# A nanobody against a DUF1894 domain-containing protein

Target, a DUF1894 domain-containing protein from a Candidatus Woesearchaeota archaeon: MIVRRCSTKGAFEAIPEKNINLNLYKIKLKYETIADLPILVLIKYNNYEITCYKNGKLIIRKCEIKEEAEKIANKIYEDAK

Starting nanobody: QVQLVETGGGLVQAGGSLRLSCVASGGTSFINGMGWFRQAPGKERDFVAGINFPGNSPYYQDSVKGRFTISRDNAKNTVYLQMNSLKPEDTAVYYCKANVRISPNSPLIVNVWGRGTLVTVSS

In silico complex, binder last:
Amino acid sequence: MIVRRCSTKGAFEAIPEKNINLNLYKIKLKYETIADLPILVLIKYNNYEITCYKNGKLIIRKCEIKEEAEKIANKIYEDAK
Amino acid sequence: QVQLVETGGGLVQAGGSLRLSCVASGGTSFINGMGWFRQAPGKERDFVAGINFPGNSPYYQDSVKGRFTISRDNAKNTVYLQMNSLKPEDTAVYYCKANVRISPNSPLIVNVWGRGTLVTVSS
């Protein structure tokens, strides 16, 4: 997994190192879901807003600390298994 | 407006079984999925099991796989949680949650919660 700051302030992008199929159906049951579309879900976790793409890309908003964004991404990837 | 009511909680000895029910009322045709969460004293509310209504696909937290079964009765707008081989660690207030679309085909979701039902598992 590669985690890097987005050009948008307070956001990180997590990109899996290999091709994955993220289980969005499990994610949307497990978290507070704001939006549900065919290739992505938008969820809330604590104060973070996270866009979860079917290909495994995550956009983690309202997060200023890279280490925290890495913890969130790992949690989401594990919870989707 | 969707409302959820949980029933079936109570006191049971370890190794026993309970069946929880969550009855949905109101605009139930907009429900896209339902699930169960639990909260033990001093702990955060944790996912237990859920079911997506399209495809009727169940999902379980690892700690309950093989012991708990979630199922759905569309005719009664009810979701069940069959809990077998109960352990003291399963003691918690169990909450029902629904993912409800604000309108047909809308991507936007409102999360609805029940009031909870207490499950106590004694040694």

The site runs from a target helix (Tyr25, Lys26, Lys28, Leu29, Lys30) through a loop (Tyr31 to Thr33) into a strand (Ile34 to Leu37). The binder's CDR2 and framework face the helix, while CDR3 follows the loop and strand. Numbering is sequential along each chain, not by an antibody scheme.

All structures and changes in binding here are computed, not measured. Each round makes substitutions in the binder and compares the result with the incumbent, the best design so far.

## CDR1 and CDR3 near Asp36

Round 1 makes p.Met34Val and p.Pro107Asn. Met34 grazes target Leu29, while Pro107 pairs backbones with target Asp36 and rests on Leu37. In this model, the pair appears to leave the binder worse at binding, so the starting design stays. Both replacements keep those contacts, and binder Lys97 gains a hydrogen bond to Leu29's backbone. The contacts do not explain the loss.

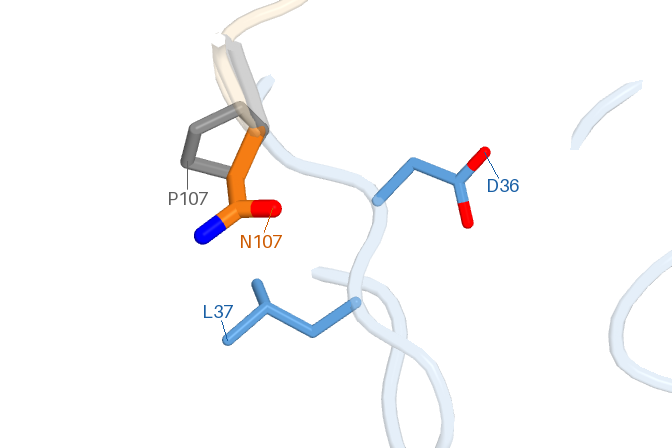
Close-up of p.Pro107Asn by target Asp36 and Leu37, with the old side chain gray, the new one orange and target residues blue. Dashes in these pictures mark polar contacts in a single prediction; the text goes by what most predictions agree on, which may be fewer bonds.

Round 2 makes p.Asn32Arg, p.Arg101Ser and p.Ile109Phe. Asn32 hydrogen-bonds to target Asp36, and Arg101 forms a salt bridge with it. Ile109 lies along the target strand, pairing backbones with Ile34. Predicted binding verdict: greatly worsened, and the incumbent stays. The model cannot place this variant reliably; losing the salt bridge and crowding the strand may both contribute.

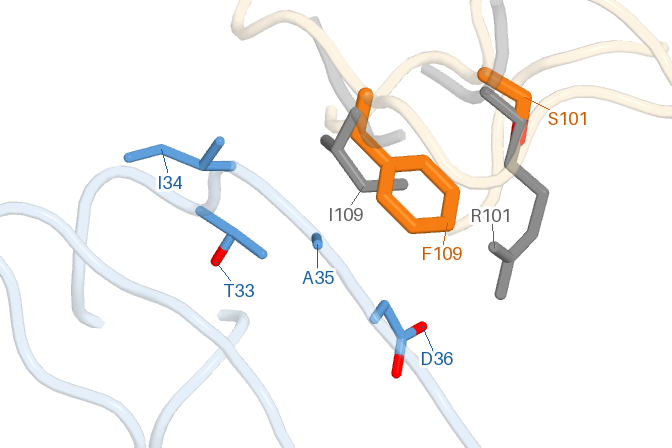
p.Ile109Phe and p.Arg101Ser laid onto the earlier pose, by target Thr33 to Asp36.

Round 3 makes p.Asn32His and p.Leu108Ser, replacing the hydrogen-bond partner of target Asp36 and a leucine that skims Ile34 and Ala35. The substitutions sharply reduce predicted affinity and are discarded. Ser108 keeps the light contact, while His32 only brushes Lys28 and Asp36. Its ring may be too bulky here.

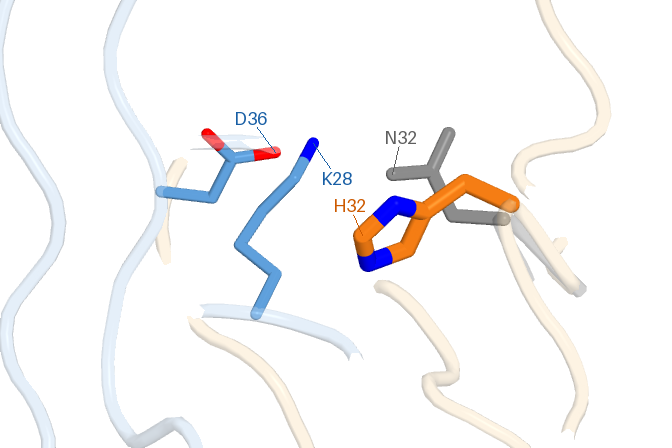
p.Asn32His by target Lys28 and Asp36.

Round 4 makes p.Gly50Arg, p.Ile51Ser and p.Leu108Tyr. Gly50 and Ile51 just reach target Leu29, and Leu108 skims the strand. Modeling suggests that the binder loses much of its affinity, so the incumbent stands. No dependable arrangement emerges. Arginine may not fit where glycine sat, and serine may weaken the nanobody's core.

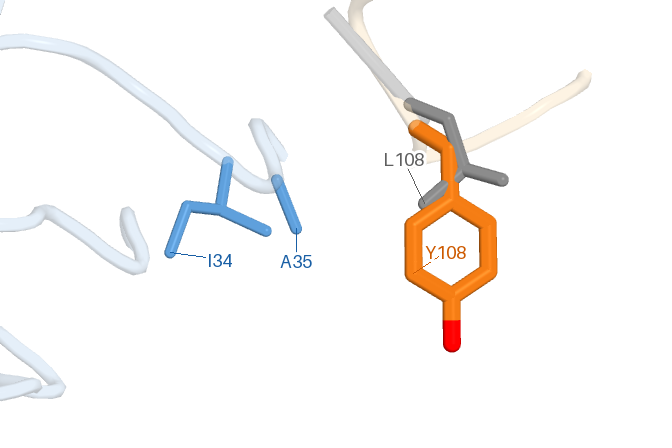
p.Leu108Tyr by target Ile34 and Ala35.

Round 5 makes p.Gly33Ile, p.Pro107Gly and p.Asn111Gly. Gly33 grazes target Leu29, and Pro107 meets Asp36 and Leu37. Asn111 lies against Glu32 and hydrogen-bonds to Thr33's backbone. The variant is a drop, predicted to bind far worse. Its placement is uncertain, perhaps because of the bulk added at 33 or the side chain removed at 111.

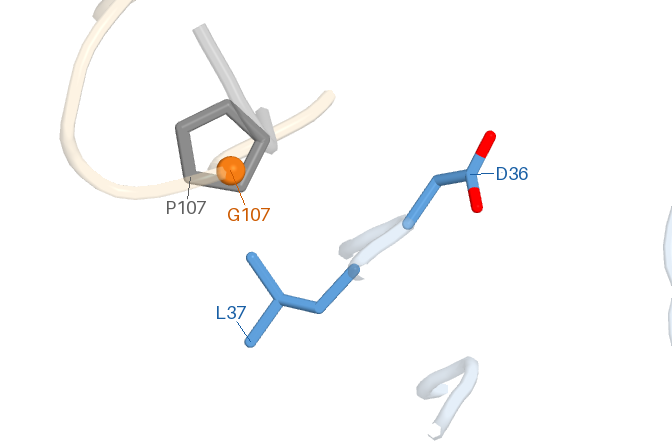
p.Pro107Gly by target Asp36 and Leu37.

## CDR2 on the helix

Round 6 makes p.Asn52Gly, p.Tyr59Thr and p.Pro107Gly. Asn52 hydrogen-bonds to target Tyr25's backbone and contacts Leu29. Tyr59 covers Asn23, Tyr25, Lys26 and Leu29, while Pro107 sits at Asp36 and Leu37. The modeled hold on the target is tighter, and this becomes the incumbent.

The backbones of Gly52 and binder Ser57 now hydrogen-bond to Tyr25, and Thr59 rests on Lys26. Gly107 keeps its backbone pairing, and binder Asn32 gains a bond to Lys28. Close like-charge pairs disappear between binder Lys65 and target Lys26, and between binder Arg101 and target Lys28. Smaller side chains plausibly let CDR2 settle better against the helix.

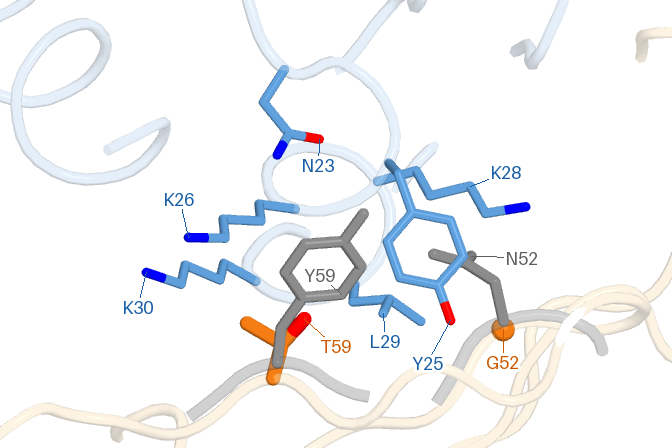
p.Tyr59Thr and p.Asn52Gly by target Asn23, Tyr25, Lys26 and Lys28 to Lys30.

Round 7 makes p.Pro54Ser and p.Thr59Tyr. Pro54 has no lasting target contact, and Thr59 rests on target Lys26. In this model, the pair appears to leave the binder much worse at binding, so neither is kept. Tyr59 hydrogen-bonds to Asn23 and touches Tyr25 and Lys26, while Ser54 stays clear. The added contacts do not explain the result; the ring's bulk or a loop loosened by losing proline might.

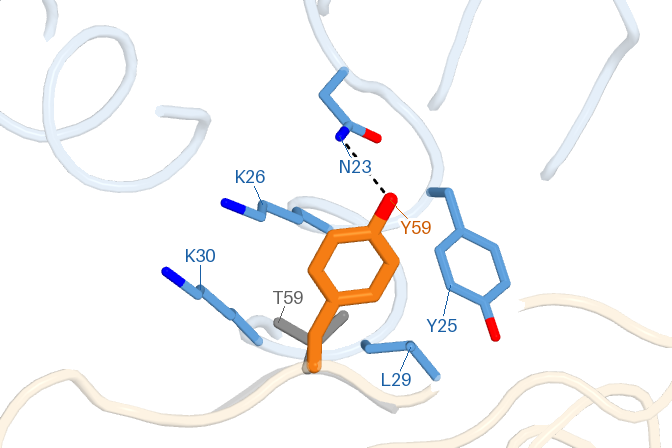
p.Thr59Tyr by target Asn23, Tyr25, Lys26, Leu29 and Lys30.

## CDR3 along the loop and strand

Round 8 makes p.Phe53Leu, p.Arg101Asp and p.Leu108Pro. Phe53 brushes target Lys28, Arg101 holds Asp36 by a salt bridge and a hydrogen bond, and Leu108 skims the strand. Computed binding verdict: greatly worsened, leaving the incumbent in place. No convincing complex forms in the model. Asp101 would repel Asp36, and proline could distort the backbone between two strand-pairing residues.

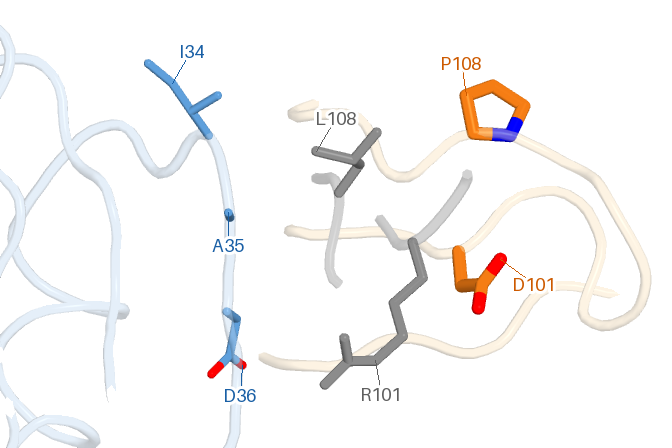
p.Leu108Pro and p.Arg101Asp laid onto the earlier pose, by target Ile34 to Asp36.

Round 9 makes p.Ile51Val, p.Phe53Gln and p.Asn111Arg. The first two positions lightly touch the target helix, and Asn111 engages Glu32 and Thr33. The substitutions greatly reduce predicted affinity and are set aside. The binding geometry is unresolved. Although arginine complements Glu32 in charge, it may be too long to reproduce asparagine's bond to Thr33.

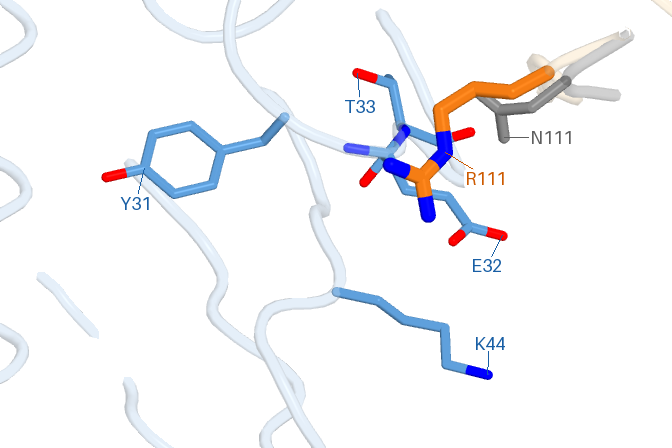
p.Asn111Arg laid onto the earlier pose, by target Tyr31 to Thr33 and Lys44.

Round 10 makes p.Asn99Leu, p.Gly107Asn and p.Val110Arg. Asn99 hydrogen-bonds to target Lys28's backbone, Gly107 pairs with Asp36, and Val110 has no regular partner. Modeling suggests that the binder gains affinity, and all three carry forward.

Leu99 lies against Lys28, probably using the lysine's hydrocarbon stem as a nonpolar surface. Asn107 keeps the pairing and restores contact with Leu37, while Arg110 makes no persistent contact. Asn107 also appears in the losing round 1, so its own contribution is unclear.

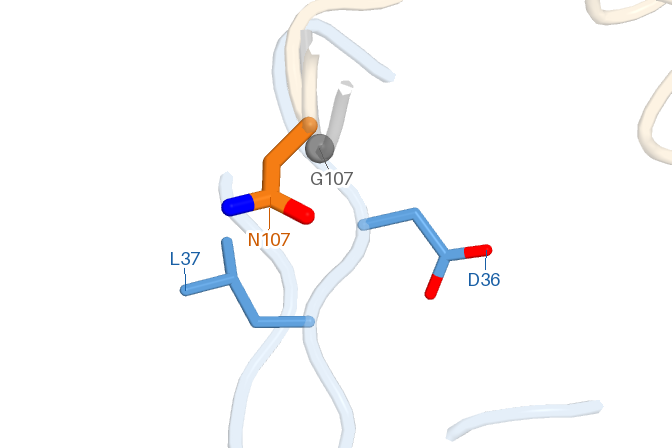
p.Gly107Asn by target Asp36 and Leu37.

## Around Tyr25 and Lys28

Round 11 makes p.Phe53Tyr, p.Ser57Thr and p.Leu108Glu. Phe53 brushes target Lys28, Ser57 touches and hydrogen-bonds to Tyr25, and Leu108 skims the strand. The variant brings no clear predicted gain or loss, and the incumbent remains. All those contacts persist. Tolerance of Glu108 suggests that this position need not be hydrophobic.

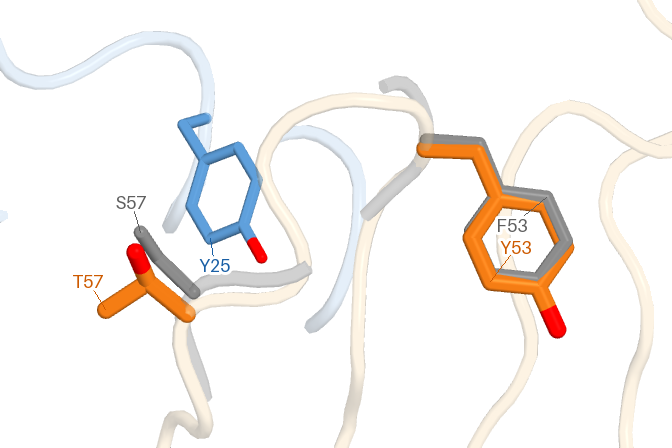
p.Ser57Thr and p.Phe53Tyr by target Tyr25.

Round 12 makes p.Ser57Met, p.Thr59Gln and p.Leu99Trp. Ser57 engages target Tyr25, Thr59 now meets Lys26 and Leu29, and Leu99 lies against Lys28. The modeled hold is far looser, and the incumbent stays. Met57 keeps its contacts and Gln59 adds Tyr25. Trp99 touches Leu29 and bonds to the backbones of Lys28 and Tyr31. The extra contacts do not account for the loss, though three larger side chains may crowd the helix.

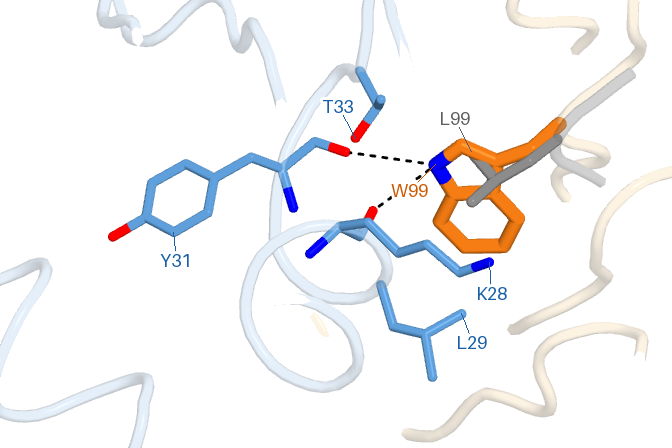
p.Leu99Trp by target Lys28, Leu29, Tyr31 and Thr33.

Round 13 makes p.Asn32Thr and p.Gly55Gln. Asn32 hydrogen-bonds to target Lys28 and Asp36, while Gly55 has no stable contact. In this model, the pair appears to leave the binder better at binding, making a new incumbent. Thr32 gives up both bonds and only grazes Lys28, while Gln55 settles against Tyr25. Covering more of that tyrosine may supply the gain, and Asn32's bonds appear dispensable.

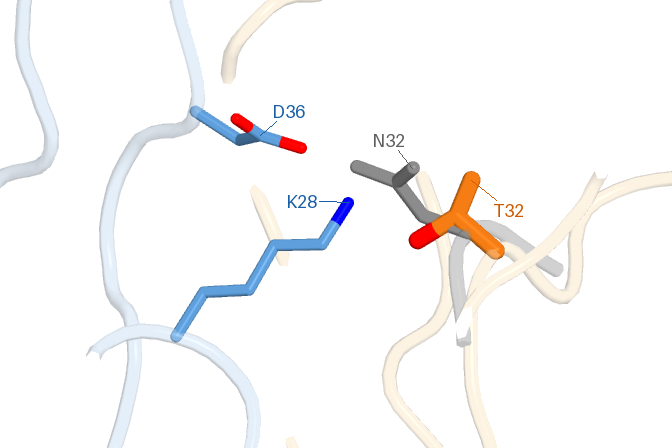
p.Asn32Thr by target Lys28 and Asp36.

Round 14 makes p.Gly52Arg, p.Asn56Tyr and p.Asn111Phe. Gly52's backbone bonds to target Tyr25, Asn56 brushes that residue, and Asn111 engages Glu32 and Thr33. Predicted binding verdict: greatly worsened, so none is kept. The model finds no trustworthy placement. Arginine may crowd the helix, and phenylalanine's side chain cannot replace the hydrogen bond to Thr33.

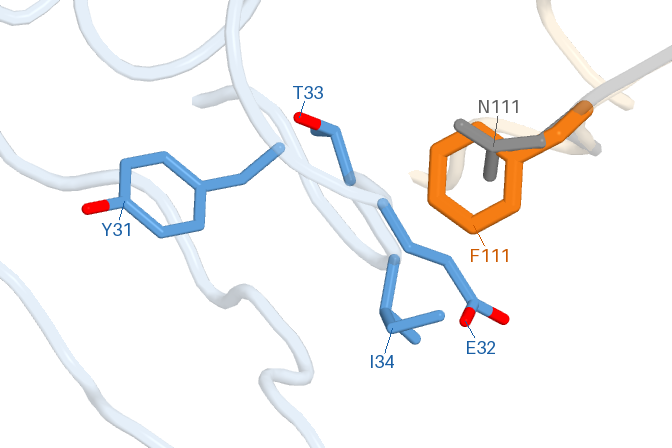
p.Asn111Phe laid onto the earlier pose, by target Tyr31 to Ile34.

Round 15 makes p.Gly52Gln, p.Ser57Lys and p.Leu99Lys. Gly52 and Ser57 bond to target Tyr25 through their backbones, and Leu99 lies against Lys28. The substitutions sharply reduce computed affinity, and the incumbent holds. Both Tyr25 bonds survive, Gln52 presses on Tyr25, Lys28 and Leu29, and Lys99 bonds to Lys28's backbone. Binder Arg101 loses its salt bridge to Asp36. Bulk and positive charge beside a lysine-rich helix may shift the binder.

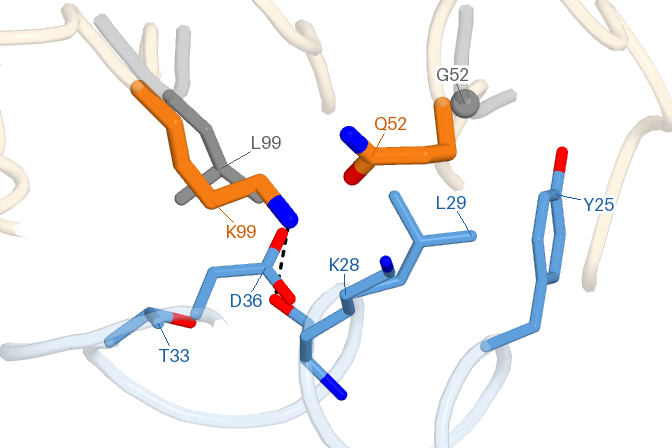
p.Gly52Gln and p.Leu99Lys by target Tyr25, Lys28, Leu29, Thr33 and Asp36.

Round 16 makes p.Thr32Trp and p.Gln55Trp. Thr32 grazes target Lys28, and Gln55 rests on Tyr25. Modeling suggests that the binder loses much of its affinity, so both are discarded. Trp55 fails to keep the Tyr25 contact, Trp32 only brushes Lys28 and Asp36, and binder Arg101 again loses its salt bridge. The large ring at 32 may disturb that pairing.

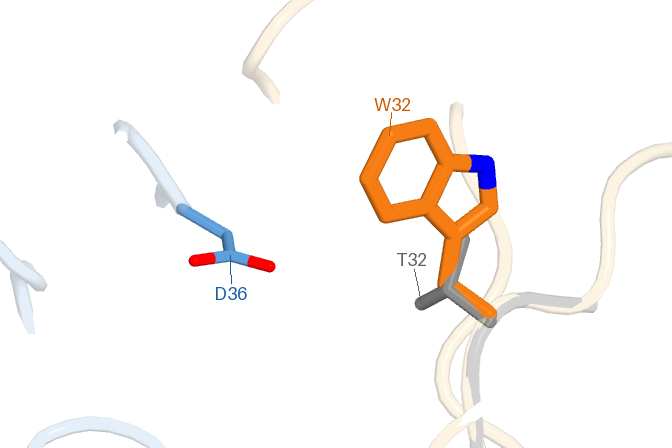
p.Thr32Trp by target Asp36.

## The whole interface

The best design is the round 13 incumbent, carrying p.Asn32Thr, p.Asn52Gly, p.Gly55Gln, p.Tyr59Thr, p.Asn99Leu, p.Pro107Asn and p.Val110Arg. It is predicted to bind far better than the start, with a confidently modeled interface.

Final nanobody: QVQLVETGGGLVQAGGSLRLSCVASGGTSFITGMGWFRQAPGKERDFVAGIGFPQNSPTYQDSVKGRFTISRDNAKNTVYLQMNSLKPEDTAVYYCKALVRISPNSNLIRNVWGRGTLVTVSS

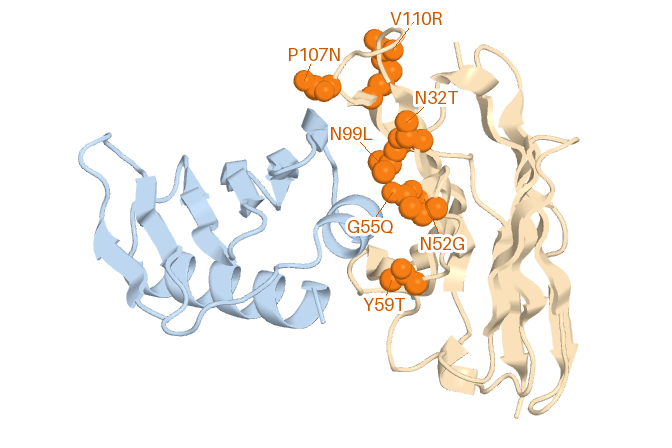
The final complex, with the target pale blue, the binder pale orange and side chains that differ from the start as orange spheres.

Every round changes several residues, so preferences at single positions are inferences. At the target helix, the predictions favor compact binder residues: glycine at 52 and serine or threonine at 57, bonding to Tyr25 through their backbones, and threonine at 59 against Lys26. Gln55 adds cover on Tyr25, and a medium-sized nonpolar Leu99 suits Lys28. Framework Phe37 and Phe47, never varied, meet target Lys30, with Phe47 also on Leu29.

Along the target loop and strand, the predictions favor keeping binder Arg101's positive charge opposite Asp36, Asn111's short polar side chain at Thr33, and the backbone pairing of 107 and Ile109 with Asp36 and Ile34. Binder Lys97, also untested, bonds to Tyr31's backbone. The predictions disfavor large residues at binder positions 32, 52 and 59, tryptophan or lysine at 99, and changes that break the Asp36 salt bridge, even when they add contacts elsewhere.